# Designing a minibinder against a Bacillales replication protein

The target was a replication protein from Bacillales, possibly just one domain of it.

Target sequence: MSNVVALNNRDQPDRKPMPNDKAALLDSPQGFEVYSRELMRKVFPRLINEAYDVVYADYKRKPEIRDVVAFYFLLQSYIDGNYTRSDGSLNDRFGACFLNYETIQQHLRVDRNRINLLAAILETNGIIRTTGHYEGTKRFKWYFPSFCPHITDDGYIVNEFGETVRPDFSVYLPKRRRKERN

Starting minibinder sequence: MKFNPQEEVMYDEFLQRFSAAHRRLQQMAENPGAVSPEQIELFIRSFRRLMADFENFLEFVERRQQ

Here is the predicted structure of the unmutated complex.
């Protein structure tokens, strides 16, 4: 038979799927999120490099802002995992946006001032939008991550209307701490 | 028409989207030679979607108040 010529292609031996098998994840009831590959390859590297090489170039002690990556994916996980349309369905952007400071602090181990800085950096780069309201003296913040941004080759978000978003670097600076150079 | 706190948040987000659309229109008007037909088509489609989303939001708020 042709098996002796080693040209008979036999199925590979069955191997148990690796725990991280991508195909198995797509069928998993645990859920998953998608994101633009270019966010990690182009946007976050450009954002981080700009922050440290340009905005903070003269700072002796540079703010830690690399956590914007973890923060974005935390926000993303609360939008897609908790949002399903029903009869009176809301747009995905309307339903997924509240995440209180306590939960963010527990997940990322950052204080409130850092959360506000990270959010401002993401927003000025067009990666999220934020809104907020007051009830008494308490401020409640809402986050609206972008789902399908177009991304330029040099790592900038193009918003839904076709505008390339350029960050306002003034938001990278802690407001009452601008005078503290060292 | 009165908004509850969640509706105020949604309305504020709509205002940001309308502001972005307005800024893009100004940008295109200032340099029309740099605007391709594809960019115009994208803008029109996106703006129609924004209007439809906003109308649905207002209808939702109106029904809740009945």
């Amino acid at each position: 038979m042709s098996n002796v010529v080693a040209l008979n292609n036999r199925d590979q031996p069955d191997r148990k799927p690796m725990p991280n098998d991508k195909a198995a994840l797509l069928d998993s009831p645990q859920g998953f999120e998608v994101y633009s590959r270019e966010l990690m390859r182009k946007v976050f590297p450009r954002l981080i490099n700009e922050a440290y090489d340009v905005v903070y170039a003269d700072y002796k002690r540079k703010p830690e802002i690399r956590d914007v990556v973890a923060f974005y994916f935390l926000l993303q996980s609360y939008i897609d995992g908790n949002y399903t349309r029903s009869d009176g369905s809301l747009n995905d952007r309307f339903g997924a946006c509240f995440l209180n400071y306590e939960t963010i602090q527990q997940h990322l181990r950052v204080d409130r001032n850092r959360i506000n800085l990270l959010a401002a950096i993401l927003e000025t780069n067009g990666i999220i939008r934020t809104t907020g309201h007051y009830e008494g003296t308490k401020r409640f913040k809402w986050y609206f991550p972008s789902f399908c941004p177009h991304i330029t080759d040099d790592g900038y978000i193009v918003n839904e209307f076709g505008e390339t978003v350029r960050p306002d670097f003034s938001v990278y600076l802690p407001k009452r701490r601008r005078k503290e150079r060292n | 028409m009165k908004f509850n706190p969640q509706e105020e948040v949604m309305y504020d987000e709509f205002l940001q989207r309308f502001s972005a659309a307005h800024r893009r229109l100004q940008q295109m008007a200032e340099n029309p030679g740099a605007v391709s037909p594809e960019q115009i088509e994208l803008f029109i489609r996106s703006f129609r979607r924004l209007m439809a989303d906003f109308e649905n939001f207002l209808e939702f708020v109106e029904r809740r108040q009945q």

Every structure and every judgment about binding here came from computation, and none from experimental measurement.

## Q16E/R17E

With Q16E/R17E, predicted affinity fell sharply from that of the starting design. Both positions lay on the binder's first helix. Gln16 had rested against the target's Arg129 and hydrogen-bonded to the backbone of Thr130. The binder's Arg17 had formed a salt bridge with the target's Glu160, while sitting close to the like charges of Arg93 and Arg129.

The mutant could not be placed reliably on the target. Glutamate at 17 might have suited the nearby arginines, but it would also have turned the attraction to Glu160 into repulsion. Either replacement could have caused the loss.

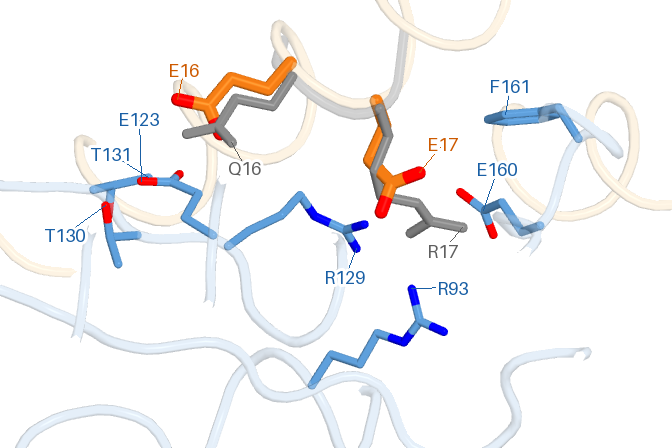
Q16E/R17E laid onto the earlier pose, with old side chains in gray, new ones in orange and target residues, including Glu123, Arg129 and Glu160, in blue. These views use one predicted model apiece and draw its polar contacts as dashes; a bond that most other predictions lack is treated as absent in the text.

## L42I

Predicted affinity fell with L42I. Leu42, on the binder's second helix, had only grazed the target's Glu160 and Gly162, and isoleucine kept just the faint contact with Glu160. So small a difference hardly explained the result. Isoleucine branches close to the backbone and suits a helix less well than leucine, which may have contributed.

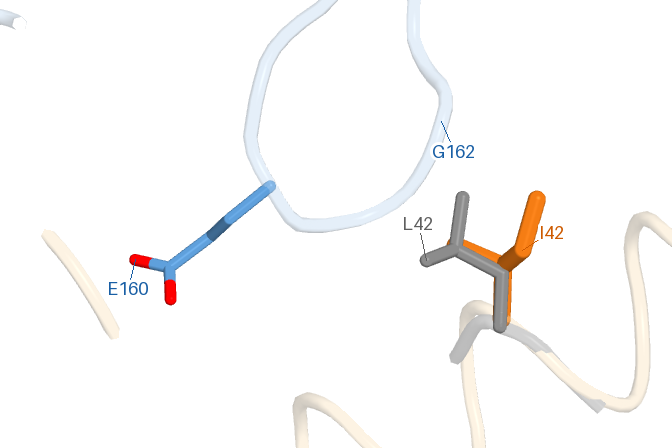
L42I beside the target's Glu160 and Gly162.

## A21I/D53M

The A21I/D53M mutant showed a large fall in predicted affinity. Ala21, on the binder's first helix, had lain against the target's loop residue Phe161, whereas Asp53 on the second helix had made no lasting contact. No dependable complex emerged after the replacements. An alanine that already touches an aromatic ring may leave no space for isoleucine, although an effect of Met53 could not be excluded.

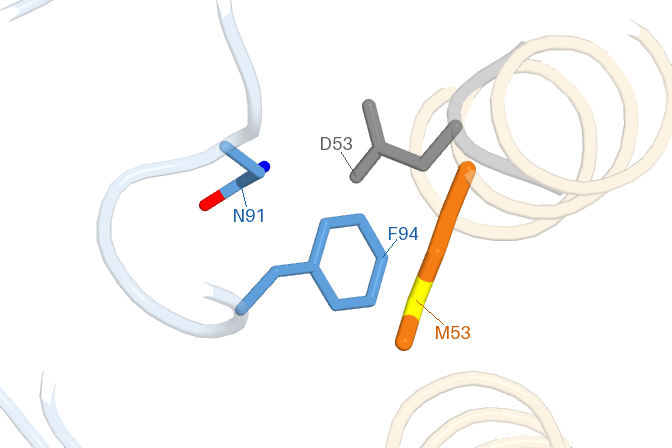
D53M laid onto the earlier pose, with the target's Asn91 and Phe94.

## R17Y/R23E

R17Y/R23E also made predicted affinity fall steeply. Each of these binder arginines had paired with an acidic target residue, Arg17 with Glu160 and Arg23 with Glu163. Tyrosine could not supply the charge for the first pairing, and glutamate would have set like against like at the second. The mutant's position on the target was uncertain, and the cost could not be divided between the replacements.

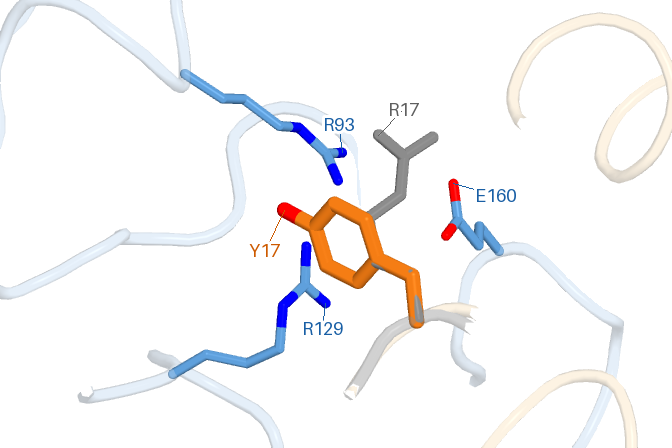
R17Y laid onto the earlier pose, with the target's Arg93, Arg129 and Glu160.

## D12A/A21S

For D12A/A21S, the fall in predicted affinity was large. The binder's Asp12 had leaned on Thr131 in a target strand, and its Ala21 on the target's Phe161. The mutant had no trustworthy binding mode. Alanine may have been too short to reach Thr131. Serine, though small, would have brought a polar hydroxyl against the Phe161 ring and is less favorable in a helix. Either or both could have mattered.

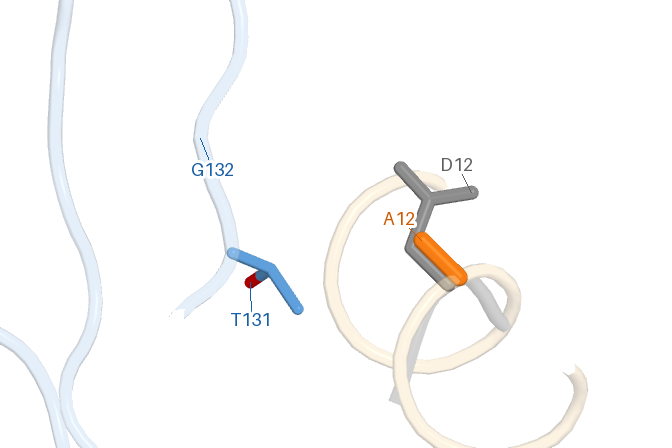
D12A laid onto the earlier pose, with the target's Thr131 and Gly132.

## A20M/F43Y

A20M/F43Y left predicted affinity about level, so the starting design remained the best design so far. The binder's Ala20 and Phe43 had both touched the target's Phe161, one from each helix. Met20 kept that contact and also reached the target's Arg129 and Asn159, while Tyr43 stayed against Phe161. There appeared to be room for a flexible chain at 20 and a hydroxyl at 43, but touching more of the target brought no net benefit.

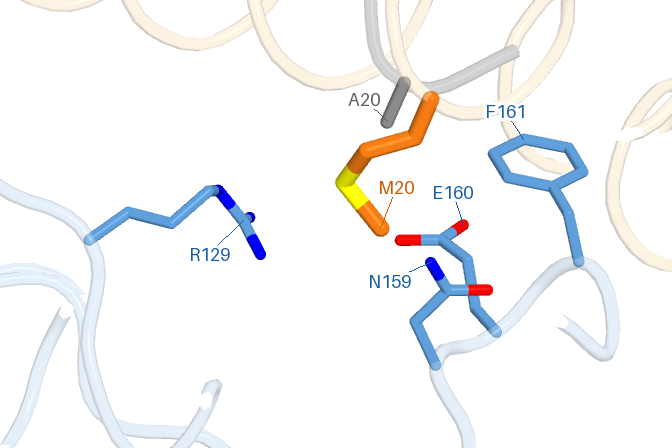
A20M with the target's Arg129, Asn159, Glu160 and Phe161.

## R23D

On its own, R23D caused predicted affinity to fall a long way. The binder's Arg23 had lain along the target's Glu163 and formed a salt bridge with it. With aspartate there, the binder had no well-defined placement. A short acidic side chain could neither reproduce that packing nor complement the charge, which suggested that this loop needed a long, positive partner. The earlier mutant containing R23E fitted the same reading.

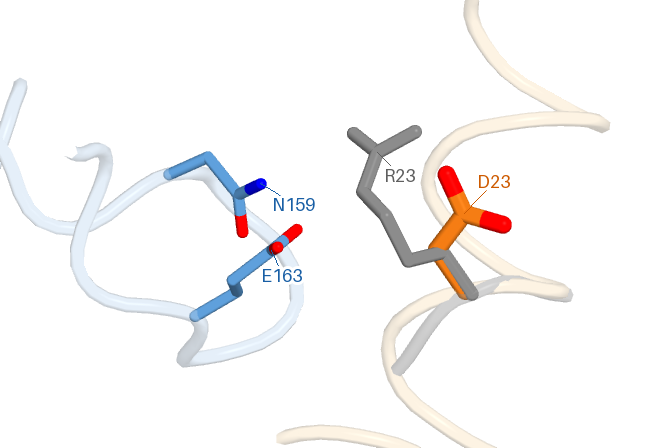
R23D laid onto the earlier pose, with the target's Asn159 and Glu163.

## A20Y/L42Q

Predicted affinity fell heavily for A20Y/L42Q. The binder's Ala20 had sat against the target's Phe161, and its Leu42 had brushed Glu160 and Gly162 in the same loop. The new contacts could not be established with confidence. A rigid tyrosine ring may have failed to fit where flexible methionine had. However, position 42 had already proved sensitive to a milder replacement, so the polar glutamine was also a plausible cause.

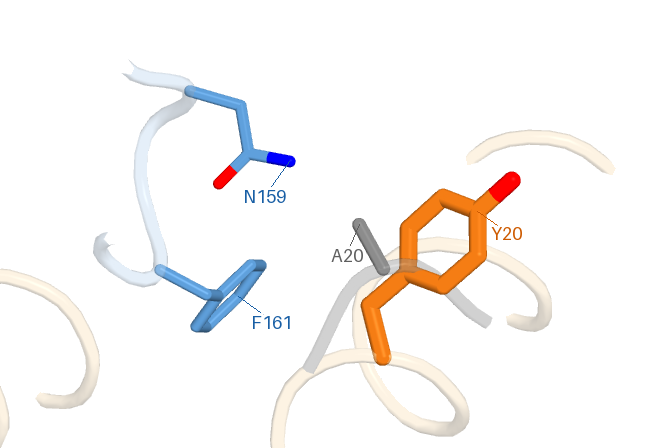
A20Y with the target's Asn159 and Phe161.

## Q16N/L50F

Q16N/L50F brought a large fall in predicted affinity. The binder's Gln16 had reached the target's Arg129 and the backbone of Thr130, while Leu50 on the second helix had lightly touched the target's Phe161. The mutant yielded no convincing complex. Asparagine carries the same amide as glutamine on a shorter chain and may have fallen short of the Thr130 backbone. Alternatively, the bulkier Phe50 may have crowded the packing around Phe161.

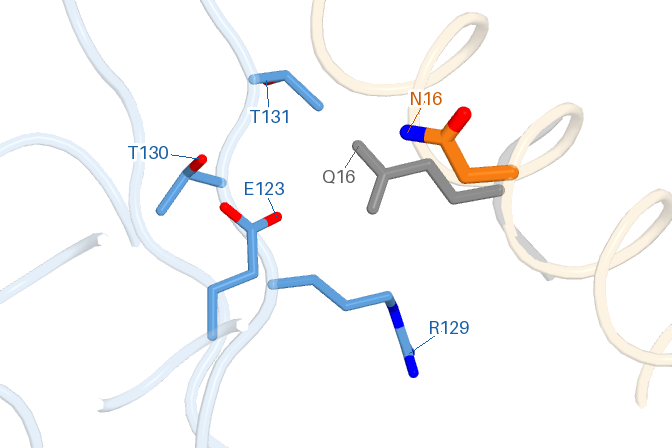
Q16N laid onto the earlier pose, with the target's Glu123, Arg129, Thr130 and Thr131.

## D12Y/A21I

When D12Y/A21I was tried, predicted affinity fell far below that of the starting design. Larger side chains now stood where the binder's Asp12 had met the target's Thr131 and where Ala21 had met Phe161, and the binding mode became uncertain. Ala21 had been replaced in several unfavorable mutants, which pointed toward that position. Each had carried another replacement, though, so the evidence was circumstantial.

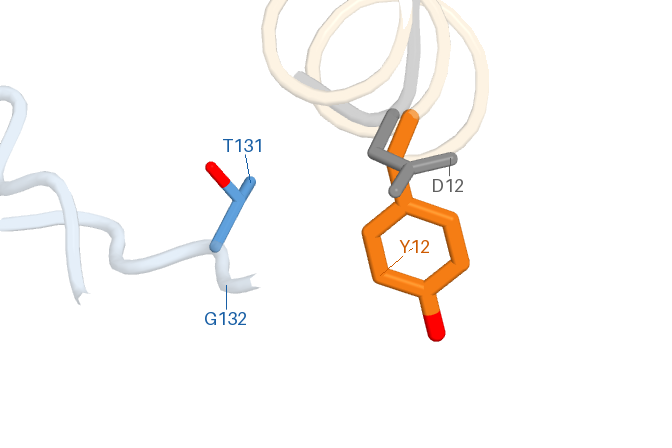
D12Y laid onto the earlier pose, with the target's Thr131 and Gly132.

## E13D/Q16K

Predicted affinity rose with E13D/Q16K, and this mutant became the best design so far. On the binder's first helix, Asp13 preserved the salt bridge to the target's Arg129 and the contact with Phe144 that Glu13 had made. Lys16 gave up glutamine's packing against Arg129, kept the hydrogen bond to the Thr130 backbone and added a salt bridge to Glu123 on a target helix. The binder's Met10 also came to rest on the target's Phe144.

Lysine is long and ends in a charged hydrogen-bond donor, so it could serve both a backbone carbonyl and a carboxylate. That was an appealing explanation, and consistent with the poor results for mutants carrying Glu16 or Asn16. Still, the shorter Asp13 may have shared the credit.

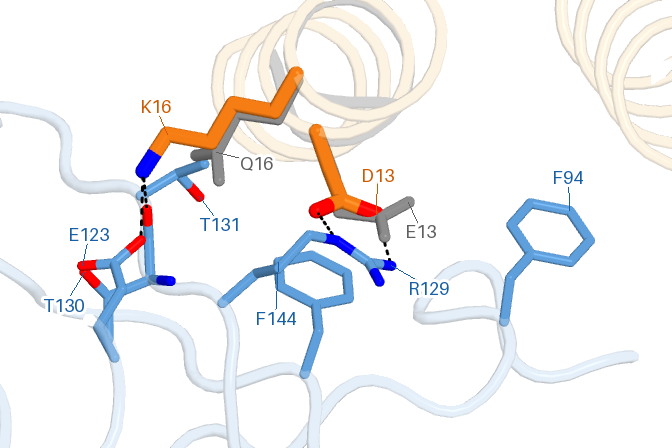
E13D/Q16K with the target's Glu123, Arg129, Thr130 and Phe144.

## D12E

Added to E13D/Q16K, D12E made no appreciable difference to predicted affinity and was not kept. The binder's Glu12 lay against the target's Thr131 just as Asp12 had. The position evidently accepted an acidic side chain of either length, and the extra methylene found no new partner.

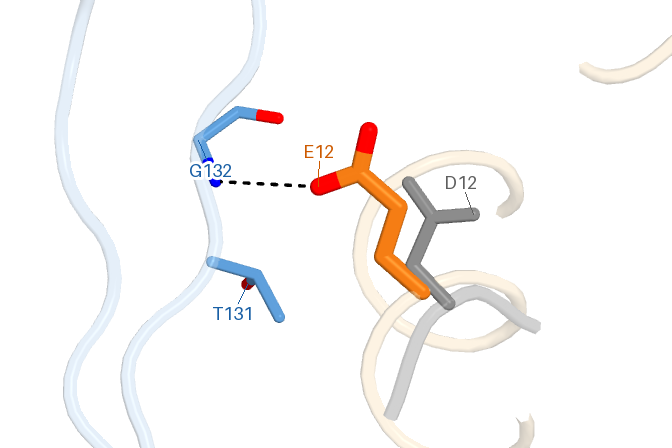
D12E beside the target's Thr131 and Gly132.

## K16R/F43Y

Relative to the best design so far, K16R/F43Y made predicted affinity fall. The binder's Arg16 retained lysine's links to the target's Glu123 and Thr130, and Tyr43 still touched Phe161. Elsewhere, the binder's Val9 gained contact with the target's Thr131 as Asp12 lost it, and the binder's Phe60 met the target's Leu90.

These shifts did not clearly account for the decline. Since Tyr43 had been tolerated alongside Met20, the broader head of arginine may have been the poorer fit, but it was not tested alone.

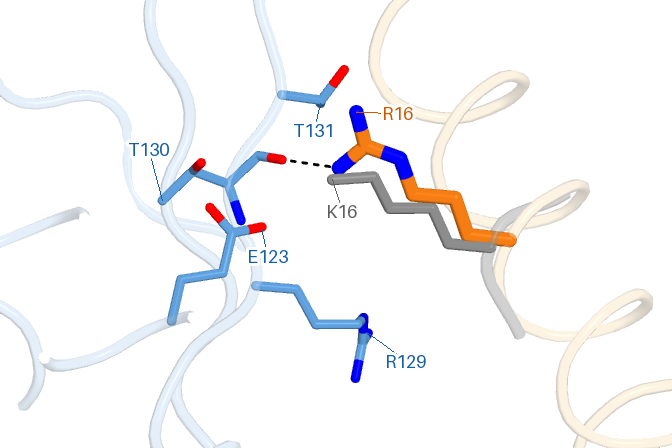
K16R with the target's Glu123, Arg129, Thr130 and Thr131.

## A21F

The single replacement A21F sent predicted affinity into a steep fall. The binder's Ala21 had fitted against the target's Phe161, and with phenylalanine in its place no reliable arrangement was found. Two aromatic rings can pack well, but only if there is space. Together with the mutants carrying isoleucine or serine, this suggested a snug site suited to a small, nonpolar, helix-favoring residue.

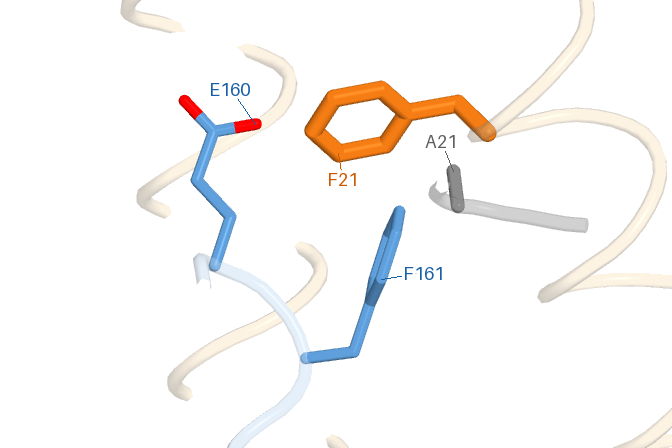
A21F laid onto the earlier pose, with the target's Glu160 and Phe161.

## M10Y/F60N

M10Y/F60N produced a rise in predicted affinity and became the best design so far, retaining Asp13 and Lys16. The binder's Met10 had touched the target's Phe144, but Tyr10 made no consistent contact. Near the end of the second helix, Phe60 had lain against the target's Asp92, whereas Asn60 only skimmed Leu90. The binder's Phe47 and Leu50 also lost contact with the target's Phe161.

The contacts thus offered no direct explanation. Removing a hydrophobic ring from beside a charged aspartate may have helped, but neither replacement could be credited individually.

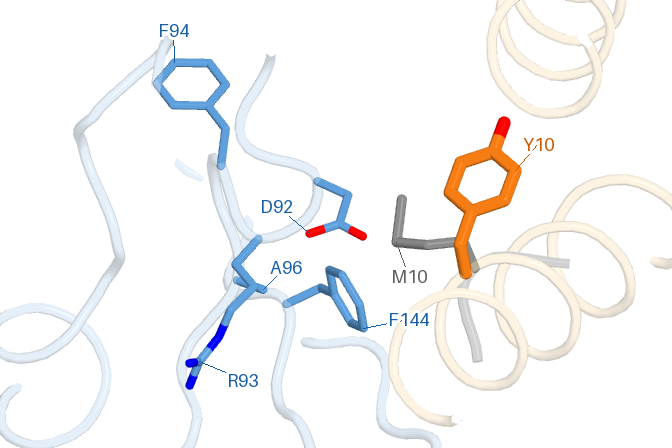
M10Y with the target's Asp92, Arg93, Phe94 and Phe144.

## Y10L

With Y10L, predicted affinity rose again, and the mutant took over as the best design so far. The binder's Leu10 settled against the target's Phe144, restoring a contact that methionine had made and tyrosine had lacked. The binder's Val9 gained a backbone hydrogen bond with the target's Thr131, and Lys16 also came against that threonine. On the second helix, Asn60 now hydrogen-bonded to the target's Asp92.

This single replacement showed that leucine was favored over tyrosine here. A compact aliphatic chain probably fitted beside Phe144 more easily and let both helices seat better.

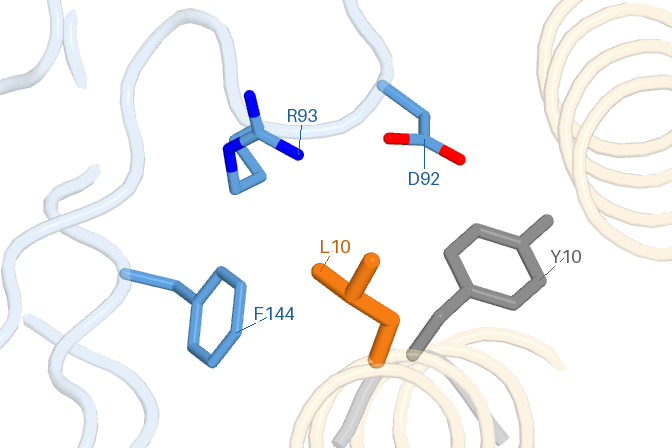
Y10L with the target's Asp92, Arg93 and Phe144.

## Q6E/I44L

Predicted affinity held roughly steady with Q6E/I44L, and the pair was not carried forward. The binder's Gln6 had touched the target's Arg93 and Trp142. Glu6 kept both contacts and added a salt bridge to Arg93, while binder position 44 stayed clear of the target with either side chain. The new ion pair may have done little more than repay the cost of drawing its charges away from water.

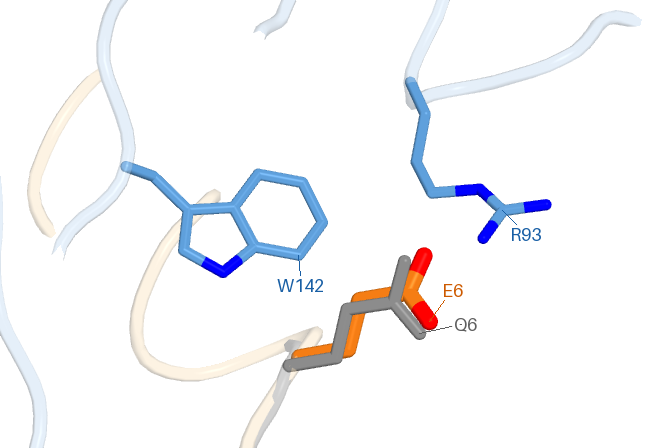
Q6E with the target's Arg93 and Trp142.

## I40V/I44L

I40V/I44L left predicted affinity essentially unchanged and was not adopted. Both positions lay on the binder's second helix, and neither had regular contact with the target before or after. These conservative hydrophobic replacements presumably left the binder's shape much as it had been.

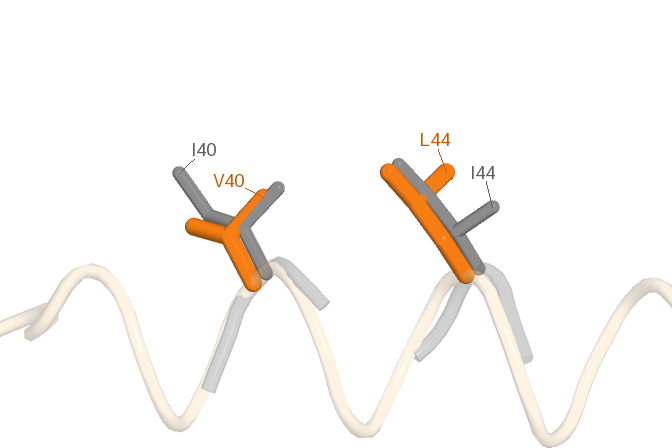
I40V/I44L, with no target residue near enough to be drawn.

## The best design and what the target favored

The best design overall was the mutant obtained with Y10L, which differed from the start by M10L/E13D/Q16K/F60N. Its predicted affinity had risen far above that of the starting design, and its interface was modelled with confidence.

Final sequence: MKFNPQEEVLYDDFLKRFSAAHRRLQQMAENPGAVSPEQIELFIRSFRRLMADFENFLENVERRQQ

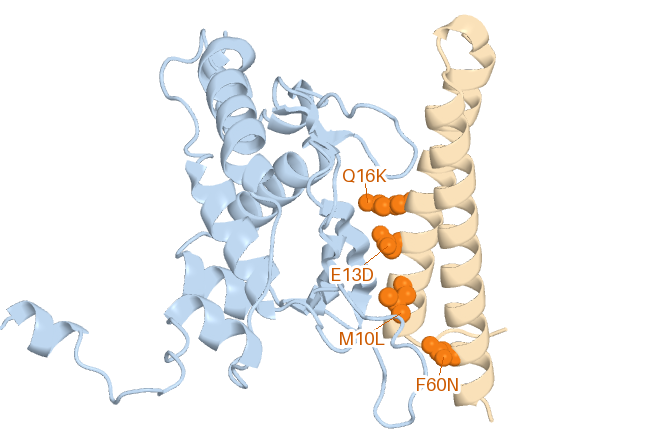
The whole final complex, with the target in pale blue, the binder in pale orange and the side chains that differ from the start as orange spheres.

Along the target's strands, the predictions favored aliphatic side chains on the binder's first helix, with Val9 against Trp142 and Phe144, and Leu10 against Phe144. They also favored complementary charges, with an acid at binder position 13 for the target's Arg129 and lysine at 16 for Glu123 and the Thr130 backbone. Either aspartate or glutamate served at binder position 12, beside the target's Thr131.

At the target loop from Glu160 to Glu163, the favored design kept binder arginines at 17 and 23 for the two glutamates. It surrounded the target's Phe161 with the binder's Ala20, Ala21, Arg24, Phe43, Ser46 and Leu50. At the far end of the second helix, the binder's polar Asn60 hydrogen-bonded to the target's Asp92 and the Leu90 backbone, although its contribution was never isolated.

The predictions argued most clearly against a bulky residue at binder position 21 and an acid at 23, and also preferred leucine to tyrosine at 10 and to isoleucine at 42. Evidence from paired replacements cautioned against giving up Arg17 or placing a short or acidic side chain at 16. Overall, they favored close packing around the target's phenylalanines and well-matched charges beside them.